User: The target is a cupin type-2 domain-containing protein from Pseudomonadota, possibly a single domain of it.

Target sequence: MLLHKNIKIERIISKGHTSPKTAWYDQKENEWVIVLEGAGSILFENGAEFNLKKGDYLNIPARTRHKVTRTDPDNITIWLAIHYW

Starting minibinder sequence: DFDYDRAEFLGVLPITDEDGNTFDFNVYLYTDEDGDTYVALQYGDAVEFVPFAEDGEEIKEPVKGTLTITLNGKTYVFNITIEATKYR

Predicted structure:
């Protein structure tokens, strides 16, 4: 019996992007996300906030509410996001 | 033929099945001799290179690959997609 797993990889370039004020991301996929250049901040619903710089990563479990609260407005930020399920 | 001199280790991606078996993939940013970059997902001797940028340029079309791993008598097929570069 073959067991199937899925991996989706995204390169995301941002400048000053933040998540919508009224919405949290609440996705069914797990997300492993790293900053490759620049900086960004991720806030979890429980109040924990992580300020990520180059080389910092988070593994965000499925159905874990979070949002991007900051990316550098003056420089690009490059994210690598790996969604997996 | 993974050349560790061309690889920047990014971290560990833990993928767990329904039974609690975990695949700890090493994640690298890999640069070939032509300057093209890849995300490399490595588990043991298995490695999959997925294009990330060609000579510093964005990926314009999705790319798909697969990686097959046997663990504890089960065979897993990892279906891998790299999306086109996003701006936001």
């Amino acid at each position: 019996m073959l067991l199937h797993k899925n991996i989706k990889i995204e390169r995301i370039i941002s400048k000053g992007h933040t998540s919508p004020k009224t919405a949290w991301y609440d996705q069914k996929e797990n997300e492993w996300v790293i900053v490759l250049e620049g900086a960004g901040s991720i806030l979890f619903e429980n109040g924990a906030e992580f300020n990520l710089k180059k080389g910092d990563y988070l593994n965000i479990p499925a159905r874990t509410r979070h949002k991007v609260t900051r990316t550098d407005p003056d420089n690009i930020t490059i994210w690598l996001a790996i969604h997996y399920w | 033929d993974f050349d560790y001199d061309r690889a920047e280790f990014l971290g560990v991606l833990p993928i767990t099945d329904e039974d609690g078996n975990t695949f700890d993939f090493n994640v690298y940013l890999y640069t070939d001799e032509d300057g093209d970059t890849y995300v490399a997902l490595q588990y043991g001797d298995a490695v999959e290179f997925v294009p990330f940028a060609e000579d510093g340029e964005e990926i314009k079309e999705p790319v798909k690959g697969t990686l097959t791993i046997t663990l504890n008598g089960k065979t897993y097929v990892f279906n891998i997609t790299i999306e086109a570069t996003k701006y936001r």

All structures and binding effects discussed here are inferred by computation, not observed in experiments.

What does the binder replacement I82M do in the first round?

Model: Predicted affinity rises. Binder Ile82, on strand 6, rests against target Ile9. Methionine keeps that contact and also reaches target Arg11. Its longer, flexible side chain may fit this surface better while staying nonpolar. This becomes the working design.

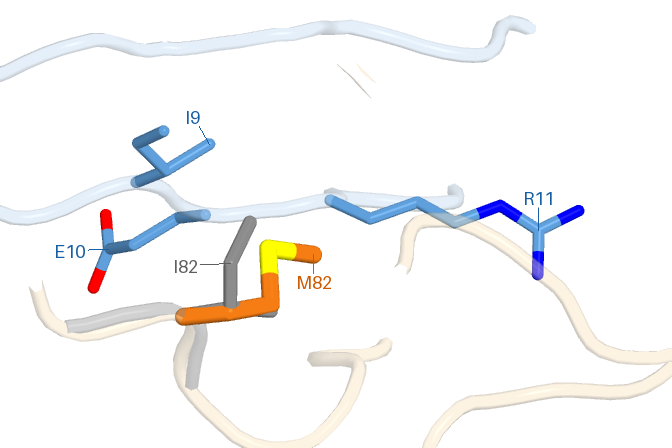
I82M beside target Ile9, Glu10 and Arg11, with the old side chain in gray, the new one in orange and target residues in blue. In every panel, a dashed line is a polar contact in that particular model; the text follows the consensus of the predictions, so the two can differ.

User: What about V12I together with E58P?

Model: Predicted affinity holds steady, so neither is kept. Binder position 12, on strand 1, hydrogen-bonds to target Trp32 through its backbone, which isoleucine does as well as valine. Binder loop position 58 only grazes target Arg11 as either glutamate or proline. Met82 loses its contact with that arginine at no apparent cost.

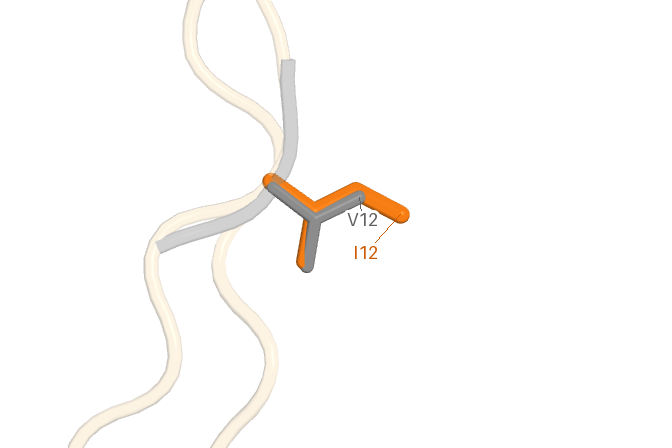
V12I, with no target residue near enough to be drawn.

User: And L13I with Y76R?

Model: This pair is expected to hurt and is dropped. On strand 1, binder Ile13 meets target Trp32, Ile82 and Tyr84, just as leucine did. On strand 6, binder Arg76 lies against target Leu3, as tyrosine did. The unchanged contacts don't explain the decline, and either replacement could be responsible.

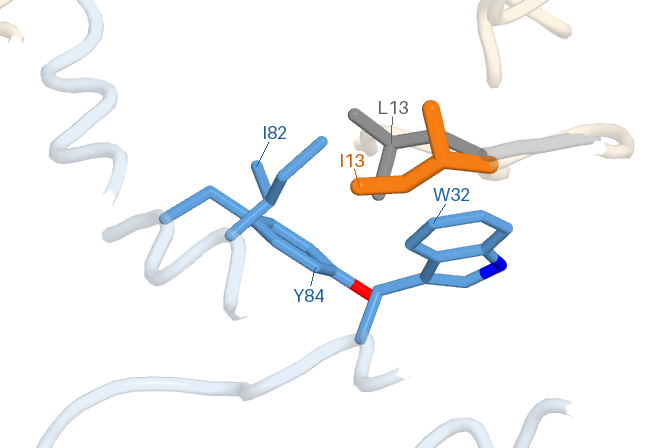
L13I among target Trp32, Ile82 and Tyr84.

User: How does L41V with E57K fare?

Model: It is computed to be neutral, and the working design stays. Shortening binder Leu41 on strand 3 gives up packing against target Ile7 and leaves only a light touch on Ile9. Binder loop residue 57 goes from brushing target Arg11 to forming a backbone hydrogen bond with it. Elsewhere, binder Val27 picks up target Ile82, and binder Ile80 gains target Ile9 while Val50 loses it. These shifts may offset one another.

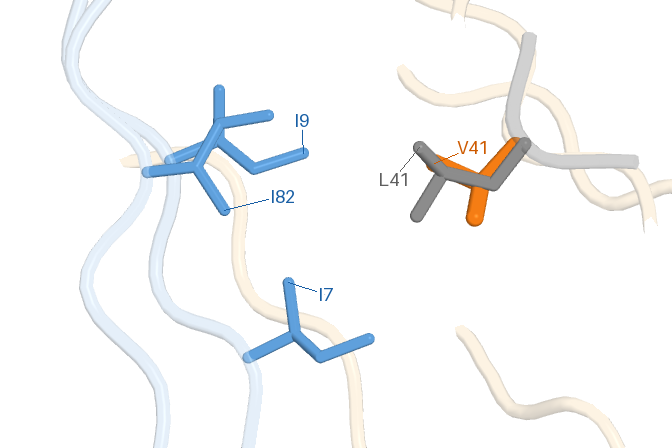
L41V near target Ile7, Ile9 and Ile82.

User: What happens with L13N and E58Y?

Model: The design is predicted to bind worse, so both are discarded. Binder Asn13 retains target Trp32 but loses Ile82 and Tyr84, and binder Val39 comes away from target Ile9. Binder Tyr58 adds packing against target Arg11 and Ile13, where glutamate hardly made contact. A small polar amide plausibly suits the hydrophobic patch less well than leucine, though its effect can't be separated from the tyrosine's.

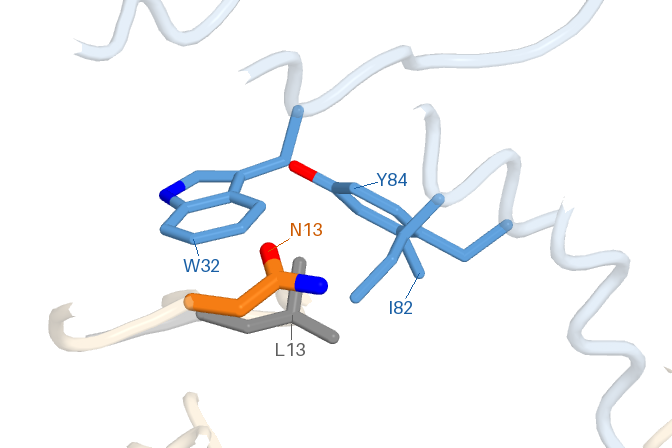
L13N with target Trp32, Ile82 and Tyr84.

User: What does V12I do alone?

Model: No real change in affinity is expected, and valine stays. The binder's hydrogen bond to target Trp32 persists. Since it comes from the backbone, an extra side-chain carbon probably has little to add.

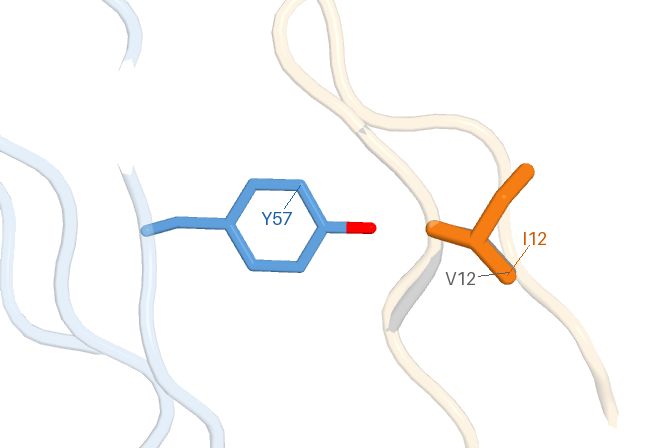
V12I near target Tyr57.

User: And Y87M?

Model: Predicted affinity is about the same, so it isn't adopted. Binder position 87, on strand 7, leans on target Ile13 with either side chain. That suggests a nonpolar surface is enough here, without the ring or hydroxyl.

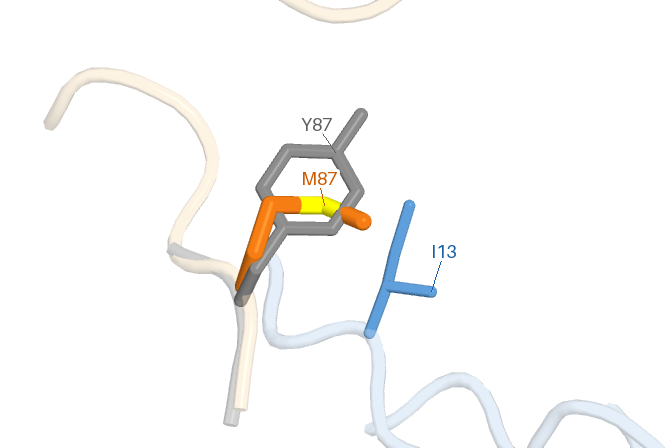
Y87M next to target Ile13.

User: What comes of V77L?

Model: It is expected to neither help nor hurt, and Val77 remains. On binder strand 6, both residues pack against target Leu2 and His4 and form backbone hydrogen bonds with Leu3 and Lys5. Such strand pairing can accommodate different side chains, and the larger one finds no new partner.

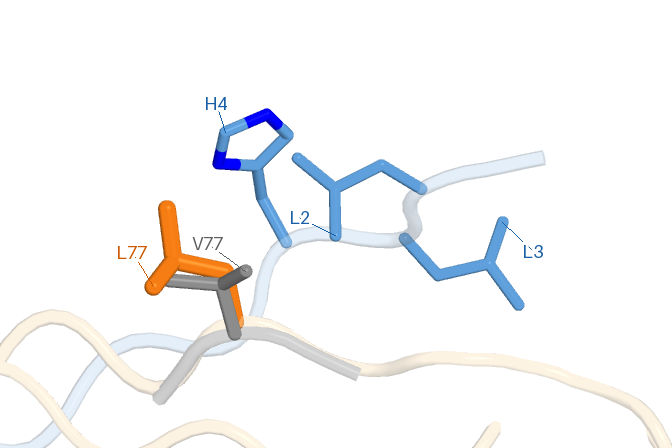
V77L alongside target Leu2, Leu3 and His4.

User: How about I15L?

Model: This replacement is computed to be unfavorable and is left out. Binder position 15, on strand 1, contacts target Ile7 and Tyr84 before and after, so the contacts offer no explanation. Isoleucine branches closer to the backbone and generally favors strands more than leucine does, which may matter here.

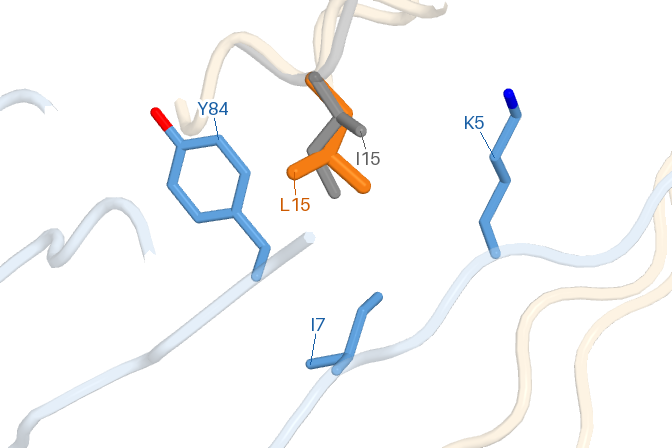
I15L with target Lys5, Ile7 and Tyr84.

User: What does E58P do by itself?

Model: Predicted binding is essentially unchanged, so the working design keeps glutamate. Either residue in this binder loop merely skims target Arg11, which suggests the negative charge contributes little. Binder Met82 again lets go of Arg11 without a penalty, so that contact may not be why methionine helped.

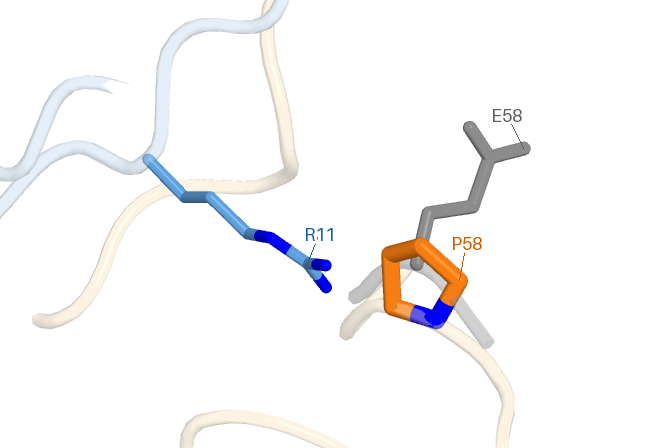
E58P near target Arg11.

User: And T75W with T81I?

Model: Predicted affinity stays level, and neither is carried forward. Both lie on binder strand 6. Trp75 keeps threonine's packing on target Leu2 and its backbone bond to Leu3, and adds a backbone bond to Met1. Ile81 preserves the backbone bonds to target Ile7 and Ile9 and adds packing against Lys8. Extra contacts don't necessarily improve a design.

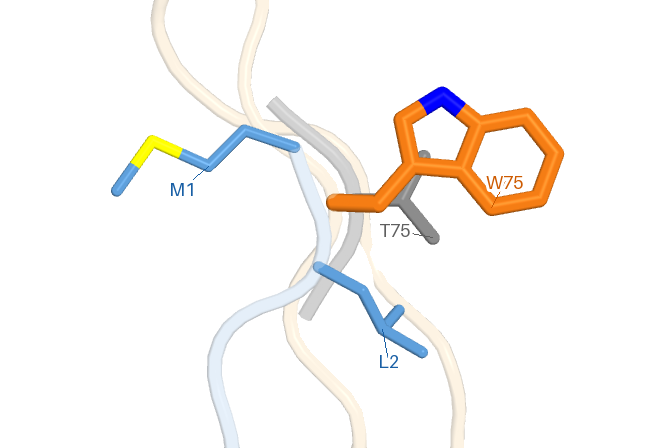
T75W beside target Met1 and Leu2.

User: What is the effect of V39R?

Model: Predicted affinity falls sharply, and the replacement is rejected. Binder Val39, on strand 3, nestles against target Ile9 and Leu80, whereas arginine holds only Leu80. Other binder contacts go too: Leu10 with target Ile34, Asn79 with His4, and Met82 with Arg11. Binder Glu57 does gain a backbone bond to Arg11. A long, charged side chain is probably costly among these hydrophobic residues and seems to unsettle the packing around it.

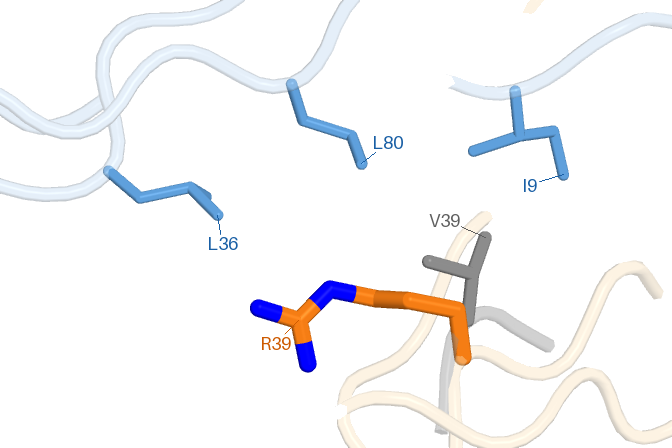
V39R among target Ile9, Leu36 and Leu80.

User: What about L10M with L13A?

Model: Together they are expected to reduce affinity, so both leucines stay on strand 1. Binder Met10 keeps target Ile34 but loses Leu36. Binder Ala13 keeps target Trp32 but no longer reaches Ile82 or Tyr84. Binder Val39 and Val50 also part from target Ile9, while binder Asp17 gains a salt bridge to target Lys5. Thinner hydrophobic packing is a likely cause, but this round can't assign it to either replacement.

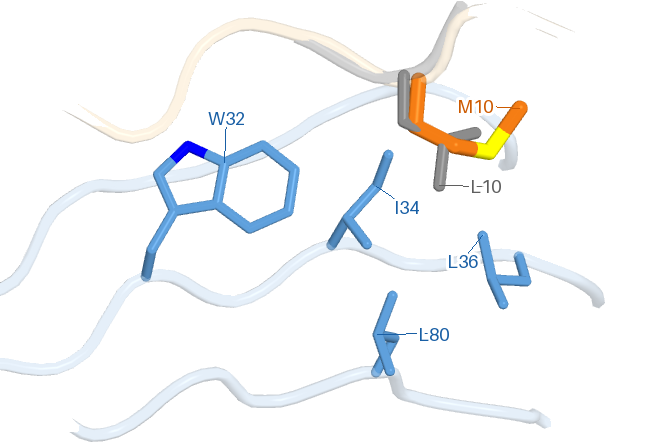
L10M near target Trp32, Ile34, Leu36 and Leu80.

User: How does V39W turn out?

Model: It is predicted to bind worse, though less severely than with arginine, and valine is retained. Binder Trp39 keeps target Leu80 and trades Ile9 for Leu36. Meanwhile binder Phe52 loses target Leu36 and Leu80, and binder Leu10 loses Ile34. The bulky ring appears to crowd out its neighbors. Taken with the arginine result, this suggests the site needs a compact side chain as well as a nonpolar one.

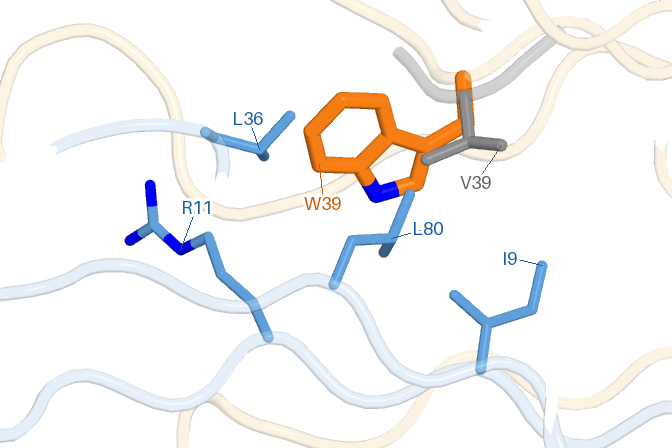
V39W with target Ile9, Arg11, Leu36 and Leu80.

User: And E8R with G65K?

Model: This pair is expected to enhance affinity, and both join Met82 in the working design. Binder Glu8 on strand 1 had no lasting target contact, and Arg8 sits close to target Lys54, a like charge that would ordinarily repel it. Binder position 65, on strand 5, has no steady contact as glycine or lysine. Met82's contact with target Arg11 disappears. None of this explains the gain. Replacing a glycine might steady the strand, or the altered charge might help, but neither replacement is tested alone.

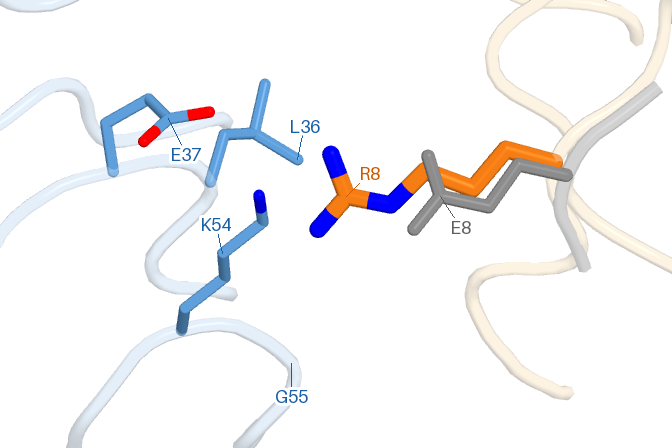
E8R near target Leu36, Glu37, Lys54 and Gly55.

User: What does Y76D do?

Model: Predicted affinity falls, so tyrosine stays. Binder Tyr76 packs against target Leu3, while aspartate only brushes Leu2 and Leu3. Binder Lys74 also loses its packing on Leu3, and Thr75 its backbone bond to it. A short, charged side chain covers leucine poorly and is a weak strand former, so this end of the pairing probably frays.

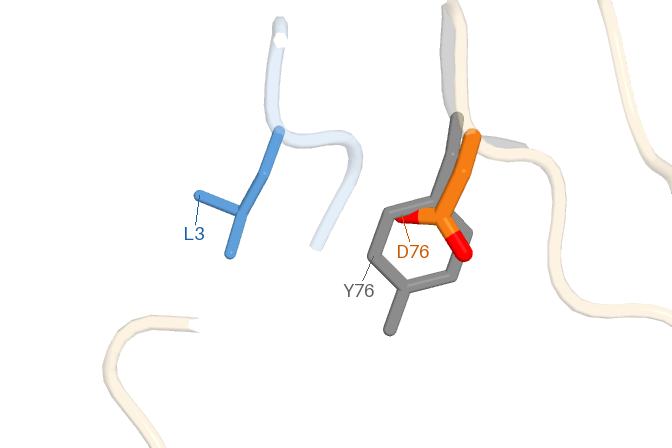
Y76D next to target Leu3.

User: Which design is best overall, and what does this target want from a binder?

Model: The best carries E8R, G65K and I82M. It is predicted to bind far better than the starting design, with a confidently modelled interface.

Final sequence: DFDYDRARFLGVLPITDEDGNTFDFNVYLYTDEDGDTYVALQYGDAVEFVPFAEDGEEIKEPVKKTLTITLNGKTYVFNITMEATKYR

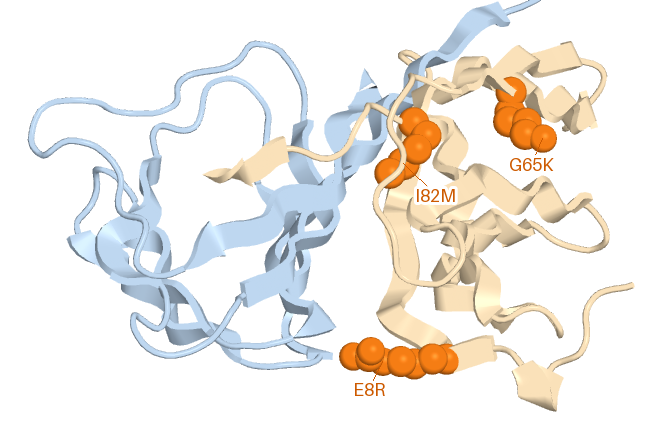
The final complex, with the target in pale blue, the binder in pale orange and side chains that differ from the start as orange spheres.

The predictions favor a binder that pairs its backbone along the target's N-terminal strand, using binder positions 75, 77, 79, 81, 83, 86 and 88 to span target Leu3 to Ile13. Binder Lys86 adds a salt bridge to target Glu10. Beside this pairing, they favor tyrosine at binder position 76 to cover target Leu3, and methionine over isoleucine at 82, against target Ile9.

They also favor closely fitted hydrophobic packing: compact Val39 against target Ile9 and Leu80, Phe52 against Leu36 and Leu80, and Ile15 against Ile7 and Tyr84. Binder Leu10, against target Ile34 and Leu36, and Leu13, against Trp32, Ile82 and Tyr84, look worth keeping, although they change only alongside other replacements. Arg8 and Lys65 are favored as a pair, for reasons that remain unclear.

Binder positions 12, 58, 77 and 87 tolerate the replacements tried, without a predicted gain. The changes to avoid are arginine or tryptophan at 39, aspartate at 76, leucine at 15 and, more tentatively, small or polar residues at 13.